# Designing a minibinder against a pyridoxamine 5'-phosphate oxidase family protein

The target is a pyridoxamine 5'-phosphate oxidase family protein from the Bacillus cereus group.

Target sequence: MDLNYVFSESLEMANRSTVTMLGSVDEGKFPNIKAVLKLESQGIKKFWFNTNTSSKRIQQYKDNPKACLYFLESEKYVGLMLIGNMEIIKDRELKAKLWRSSFEEYYPMGIDDPEYSILCFTSLKGKYYDGTKNIDFSFDI

Starting binder sequence: NNAELVARAKRHVKQLQKLLKEPNVDIELAKIYLMGAEYLLKEGKKREGSLTPEQRKTVETLSKTAKKLRKEVERKKKEQQ

The predicted pose of the binder on its target:
Amino acid sequence: MDLNYVFSESLEMANRSTVTMLGSVDEGKFPNIKAVLKLESQGIKKFWFNTNTSSKRIQQYKDNPKACLYFLESEKYVGLMLIGNMEIIKDRELKAKLWRSSFEEYYPMGIDDPEYSILCFTSLKGKYYDGTKNIDFSFDI
Amino acid sequence: NNAELVARAKRHVKQLQKLLKEPNVDIELAKIYLMGAEYLLKEGKKREGSLTPEQRKTVETLSKTAKKLRKEVERKKKEQQ
Repeated sequence: MDLNYVFSESLEMANRSTVTMLGSVDEGKFPNIKAVLKLESQGIKKFWFNTNTSSKRIQQYKDNPKACLYFLESEKYVGLMLIGNMEIIKDRELKAKLWRSSFEEYYPMGIDDPEYSILCFTSLKGKYYDGTKNIDFSFDI
Repeated sequence: NNAELVARAKRHVKQLQKLLKEPNVDIELAKIYLMGAEYLLKEGKKREGSLTPEQRKTVETLSKTAKKLRKEVERKKKEQQ
């Protein structure tokens, strides 16, 4: 499986995704997974997500920033796992840029609502699945 | 479909161009977009006979651009080492 092909398909999969499966590590060192709204991405290197500040993921990533993302195209039997670190974004200007009008229903105080939180995932490596075939990749290329 | 392939290639080239204008280029991200674009453009050339004249011209133009951008990515990579 050619790496150029893997990057081409991974870029499209990430671009089309609206909901992403986020992996986190809980206090007992067990993996947790939750579906979270994807707001923006830069290739397959950076992703921004919205979540509630009171969500368990916020505390889990504060305690352990190690994370993964998973994208599934079930109709094509294709998957993408990205492994990296999660950061909780404090920058108000970036939070404002990522704000959507639909968020008013959930965050009545707007961008300054204490429950409005943004996560930024940075990829270190990944794995591409196509049927029974798979390939590990890194960005040190 | 051919239109989608060409649109995807154009998007990757545009993102790569934007990245290369930044003061501190993320070389890893630039290479991801470059390699993704190169795959799609190679596939576009293989589909030559089924492309519209406009699509063929776009693939040709983007291919020439990608070659120049590859050289620029490699140059910037060396500058950051």

Every structure and binding outcome described here is a computational prediction, not a measurement.

## The binder's second helix

The first design combines L29V and I32L, and the modelled interaction becomes much weaker. In the starting binder, Leu29 rests against the target's Gln42 and Lys45, while Ile32 meets Phe7, Leu11, Ile44, Lys45 and Phe139. The mutant has no reliably predicted binding position. Both mutations preserve hydrophobicity, which suggests that shape matters here, though their effects cannot be separated. The starting binder remains the parent sequence, on which the next design is built.

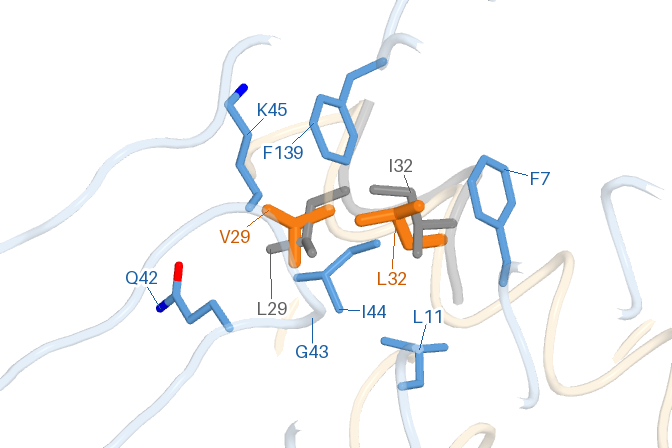
L29V and I32L near target Phe7, Leu11, Gln42, Ile44, Lys45 and Phe139, with old side chains gray, new ones orange and target residues blue. The close-ups each come from a single predicted structure, whose polar contacts are dashed; the text counts only contacts that most of the models share.

Pairing L29Y with M35L also weakens the modelled interaction greatly, leaving no dependable pose. The parent's Met35 lies along target Leu3, Asn4 and Phe7, and its backbone hydrogen-bonds to Asn4. Tyrosine may be too bulky at 29, or branched leucine may fit less well than flexible methionine at 35. Neither mutation is kept.

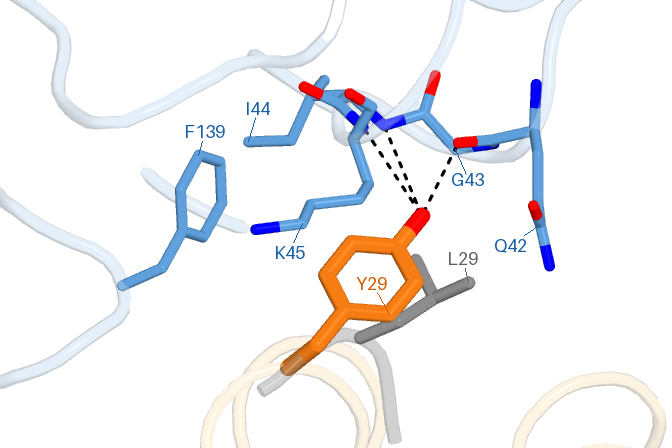
L29Y beside target Gln42, Gly43, Ile44, Lys45 and Phe139.

## The first helix and its neighbours

With E4R, the modelled interaction is essentially unchanged. Neither glutamate nor arginine at this first-helix position holds a steady contact with the target, which probably explains why reversing the charge matters so little. Elsewhere, binder Glu28 settles against target Lys45 and binder Glu38 hydrogen-bonds to target Asn4, without net benefit. The parent keeps Glu4.

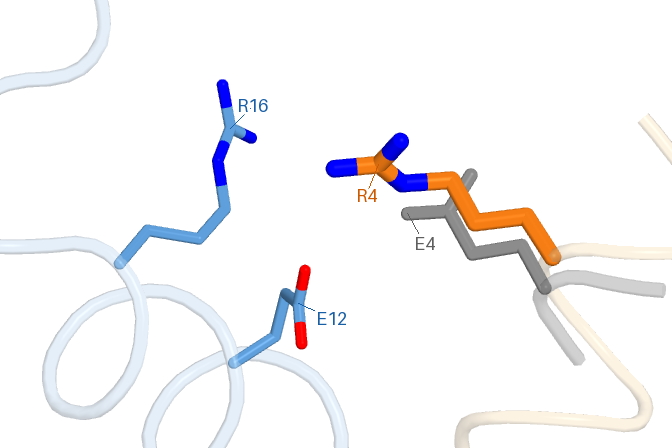
E4R with target Glu12 and Arg16.

R8S together with I32V makes the modelled interaction far weaker, and the complex can no longer be predicted with confidence. The parent's Arg8 hydrogen-bonds to target Ser8 and forms salt bridges with Glu9 and Glu12. Serine has neither its charge nor its reach, while valine offers less surface than Ile32 to the hydrophobic patch around target Phe7. Either loss could be responsible, and both mutations are dropped.

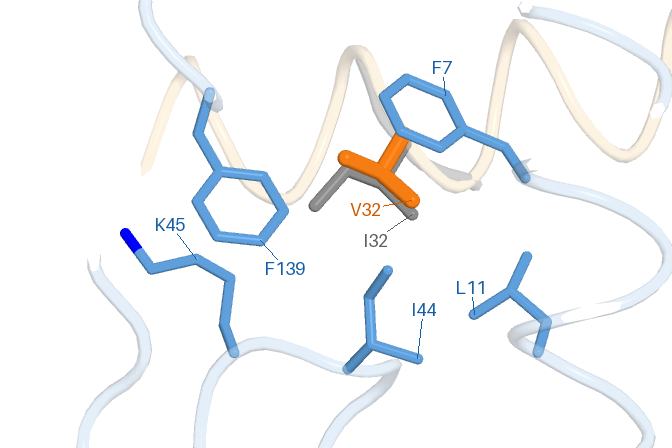
I32V, superimposed on the parent's pose, with target Phe7, Leu11, Ile44, Lys45 and Phe139.

## Around the target's Lys45 and acidic helix

The next design carries E28P, and its modelled interaction is stronger. Binder Glu28 forms a salt bridge with target Lys45 and leans on Phe139; proline gives up the salt bridge but retains the phenylalanine contact. Proline is often well accommodated at the beginning of a helix, so it may steady the second helix while presenting a nonpolar ring to Phe139. This design becomes the parent sequence.

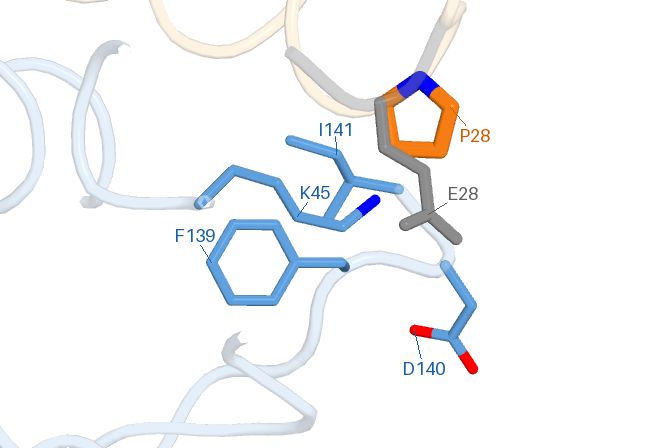
E28P near target Lys45, Phe139, Asp140 and Ile141.

Introducing R8M sharply weakens the modelled interaction, and no credible pose emerges. Methionine is long and flexible, but it cannot reproduce arginine's salt bridges to target Glu9 and Glu12 and is a poor hydrogen-bonding partner for target Ser8. Since this mutation stands alone, it suggests that binder position 8 needs positive charge as well as length. Arg8 stays.

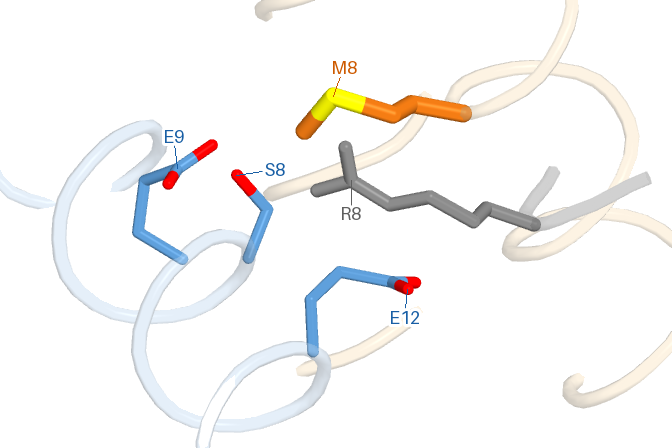
R8M facing target Ser8, Glu9 and Glu12.

## The face against target Phe7, Ser8 and Leu11

When Q15S and G36A are made together, the modelled interaction gets stronger. Binder position 15 has no persistent target contact before or after. Gly36 only grazes target Asn4, Phe7 and Ser8, whereas alanine's methyl group sits against Phe7 and Ser8. Filling a small gap with a residue that also favors helix formation is a plausible explanation, although the alanine is not tested alone. Both mutations enter the parent sequence.

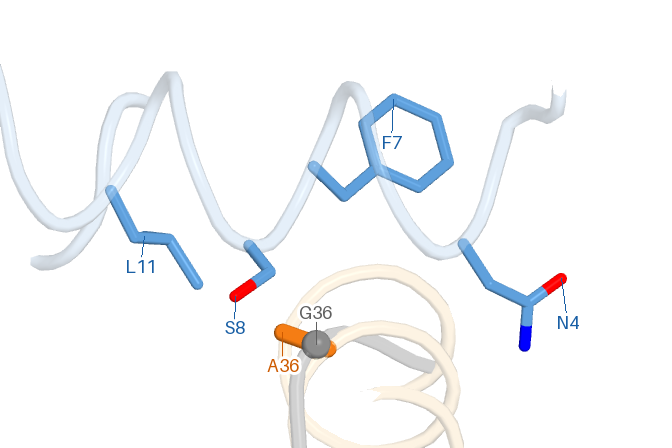
G36A beside target Asn4, Phe7, Ser8 and Leu11.

Y33H leaves the modelled interaction much weaker. Binder Tyr33 covers target Leu11 and Gly43 and hydrogen-bonds to the Gly43 backbone; the shorter histidine hardly reaches either residue. Binder Ile32 also loses contact with target Ile44, and Ala36 with Phe7. Tyrosine's combination of a broad ring and a distant hydroxyl seems to support the neighbouring packing too, and the parent retains it.

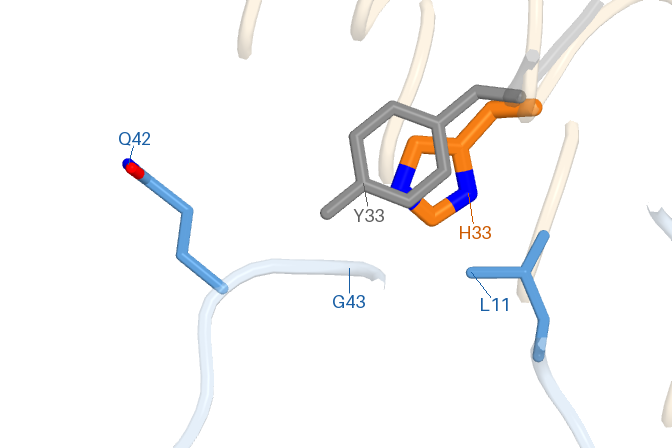
Y33H with target Leu11, Gln42 and Gly43.

## Binder positions facing target Glu9 and Glu12

The mutation R8K strengthens the modelled interaction. Lysine keeps the salt bridge to target Glu9 and still lies against Glu12, but gives up arginine's salt bridge to Glu12 and its hydrogen bonds to Ser8. Binder His12 now hydrogen-bonds to target Ser8 and nestles against Ser8 and Glu12. Meanwhile, binder Tyr33 loses its packing with Gly43, and Met35 loses its Leu3 contact and backbone bond to Asn4. With such mixed changes the cause is uncertain, but the slimmer lysine may preserve the needed charge while making room for histidine. Lys8 is carried forward.

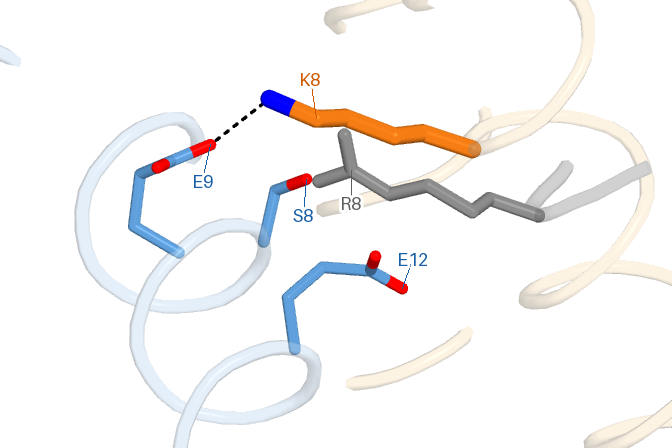
R8K facing target Ser8, Glu9 and Glu12.

A design with H12D and M35R gives a weaker modelled interaction. Binder Asp12 loses histidine's hold on target Ser8 and Glu12, only brushes Leu11, and brings negative charge toward an acidic surface. Arg35 keeps the contacts with target Asn4 and Phe7, adding one with Leu3 and a hydrogen bond to Asn4. Binder Tyr33 regains its packing with Gly43, but Lys8 loses its salt bridge and Lys31 lets go of target Ile141. The aspartate is a likely liability, though the pair does not establish this. The parent is unchanged.

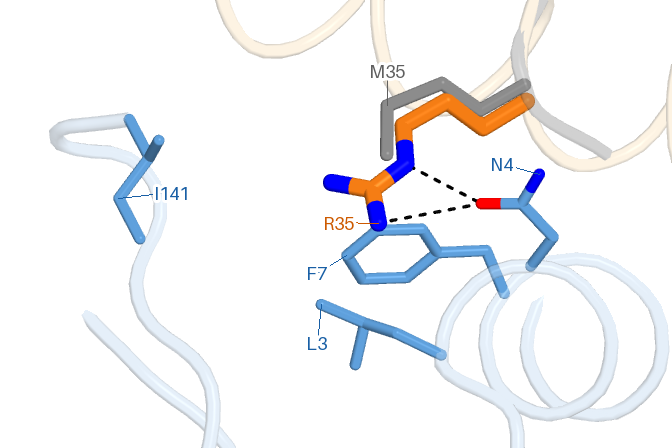
M35R near target Leu3, Asn4, Phe7 and Ile141.

## The hydrophobic patch around target Ile44 and Phe139

With L29F, the modelled interaction weakens considerably. Binder Leu29 touches target Gln42 and Lys45, while phenylalanine shifts toward Ile44, Lys45 and Phe139. Binder Asp26 gains contact with Lys45, but Pro28 separates from Phe139, Ile32 from Ile141, and Lys31 loses its hydrogen bond to the Ile141 backbone. The ring appears to displace its neighbours, a reading that also fits the earlier design containing Tyr29. Leucine is retained.

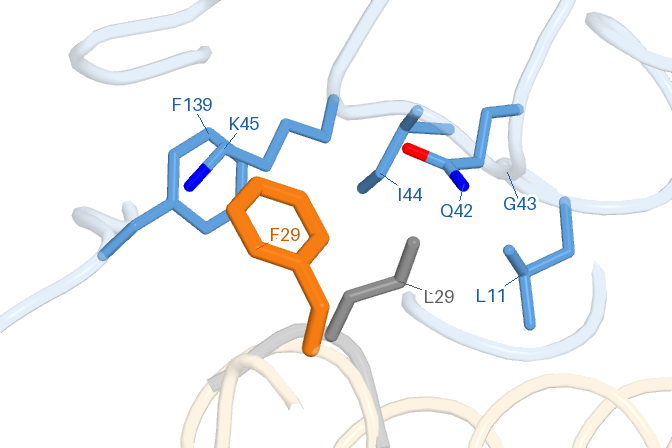
L29F among target Leu11, Gln42, Gly43, Ile44, Lys45 and Phe139.

Combining I32M and M35F makes the modelled interaction stronger. Like isoleucine, binder Met32 touches target Phe7, Ile44, Phe139 and Ile141, but it exchanges Leu11 for Phe137. Phe35 meets target Asn4 and Phe7, as methionine does, now with an aromatic face. Binder Leu29 loses its contact with Lys45. A longer, unbranched chain at 32 may reach further into the patch, which would fit the poor showing of the designs containing Leu32 and Val32, but Phe35 could equally contribute. The pair joins the parent sequence.

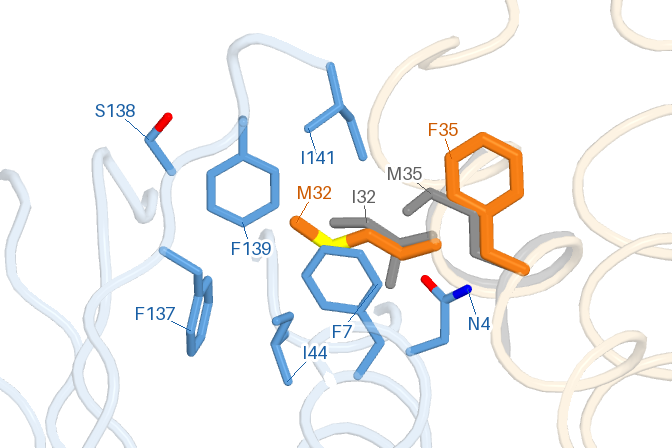
I32M and M35F with target Asn4, Phe7, Ile44, Phe137, Phe139 and Ile141.

## Along the target's N-terminal helix

H12Q produces a far weaker modelled interaction, with no well-defined binding arrangement. The parent's His12 hydrogen-bonds to target Ser8 while fitting against Ser8, Leu11 and Glu12. Glutamine can also hydrogen-bond and, unlike aspartate, adds no negative charge, so the flat imidazole ring itself probably matters. His12 remains.

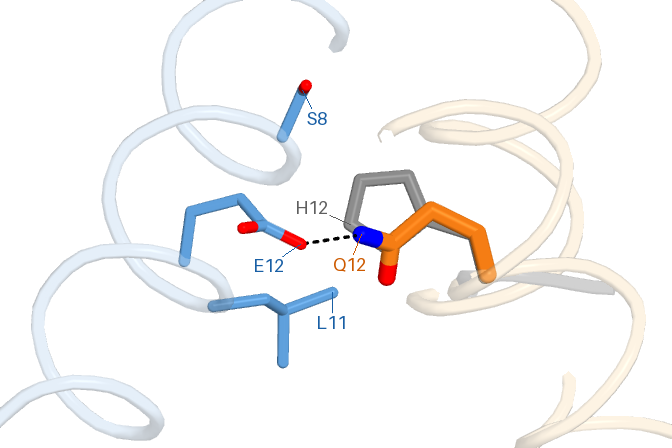
H12Q beside target Ser8, Leu11 and Glu12.

Making Y33R and Y39V together weakens the modelled interaction severely, and the binder's placement becomes uncertain. Arginine replaces the ring that covers target Leu11 and Gly43 with a flexible, charged chain. Valine is probably too short to match Tyr39 against target Asp2, Asn4 and Tyr5. The effect cannot be assigned to either mutation, and both tyrosines stay.

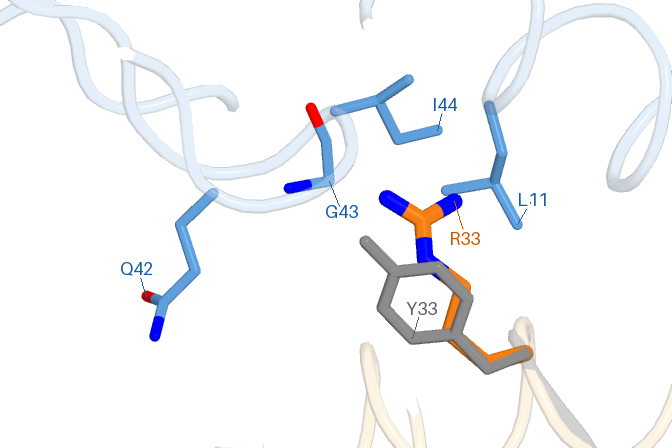
Y33R, superimposed on the parent's pose, with target Leu11, Gln42, Gly43 and Ile44.

After L40Q, the modelled interaction is about as strong as before. Binder Leu40 makes only glancing contact with target Ser8, whereas glutamine hydrogen-bonds to it. A bond at the edge of an interface may do little more than replace one with water. The mutation is not carried forward.

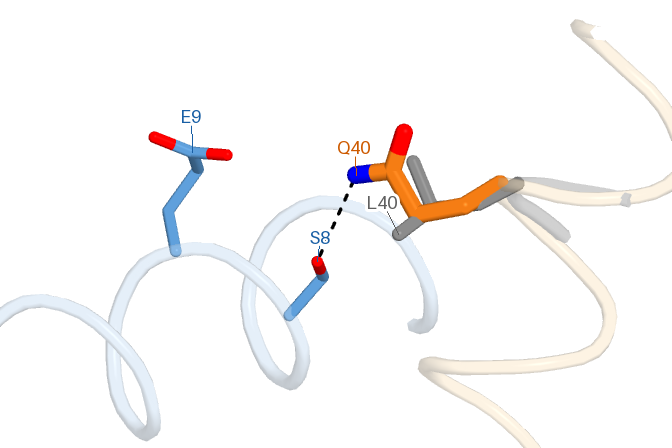
L40Q near target Ser8 and Glu9.

With Y39E, the modelled interaction is much weaker and no trustworthy pose is found. Glutamate removes the aromatic surface that binder Tyr39 lays against target Asp2, Asn4 and Tyr5, and would place negative charge near Asp2. Lost packing would also fit the design containing Val39, and charge repulsion may add to it here. The parent keeps Tyr39.

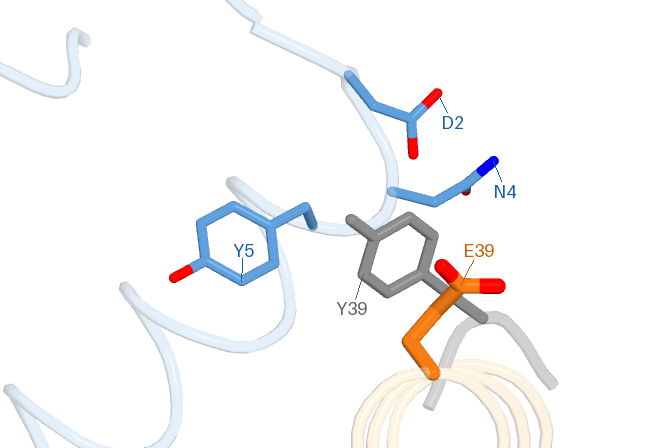
Y39E with target Asp2, Asn4 and Tyr5.

## What the target asks of a binder

The best design carries R8K, Q15S, E28P, I32M, M35F and G36A. Its interface is confidently predicted, and its modelled interaction is far stronger than that of the starting binder.

Final binder sequence: NNAELVAKAKRHVKSLQKLLKEPNVDIPLAKMYLFAAEYLLKEGKKREGSLTPEQRKTVETLSKTAKKLRKEVERKKKEQQ

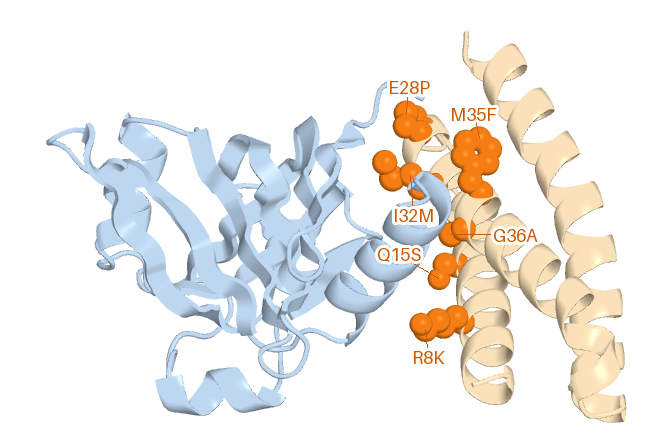
The whole final complex, with the target pale blue, the binder pale orange and side chains that differ from the start shown as orange spheres.

The predictions favor a closely fitted nonpolar face on the binder's second helix. Met32 reaches the target's patch of Phe7, Ile44, Phe137, Phe139 and Ile141, with Phe35 and the small Ala36 also against Phe7, although none of these three is tested alone. Proline suits position 28 beside target Phe139, and medium-sized leucine suits 29. Tyrosines are favored at 33, for target Leu11 and the Gly43 backbone, and at 39, for Asp2, Asn4 and Tyr5. Binder Lys31 holds the backbone of target Ile141.

On the binder's first helix, the predictions favor positive charge toward the target's glutamates, with Lys8 pairing with Glu9 and Arg11 with Glu12, and a histidine at 12 against target Ser8. They disfavor an uncharged residue at binder position 8, an aromatic ring at 29, and the tested replacements for His12, Tyr33 and Tyr39. The mutations at 4 and 40 make little difference: here an extra charge or hydrogen bond appears to count for less than a side chain that fits without disturbing its neighbours.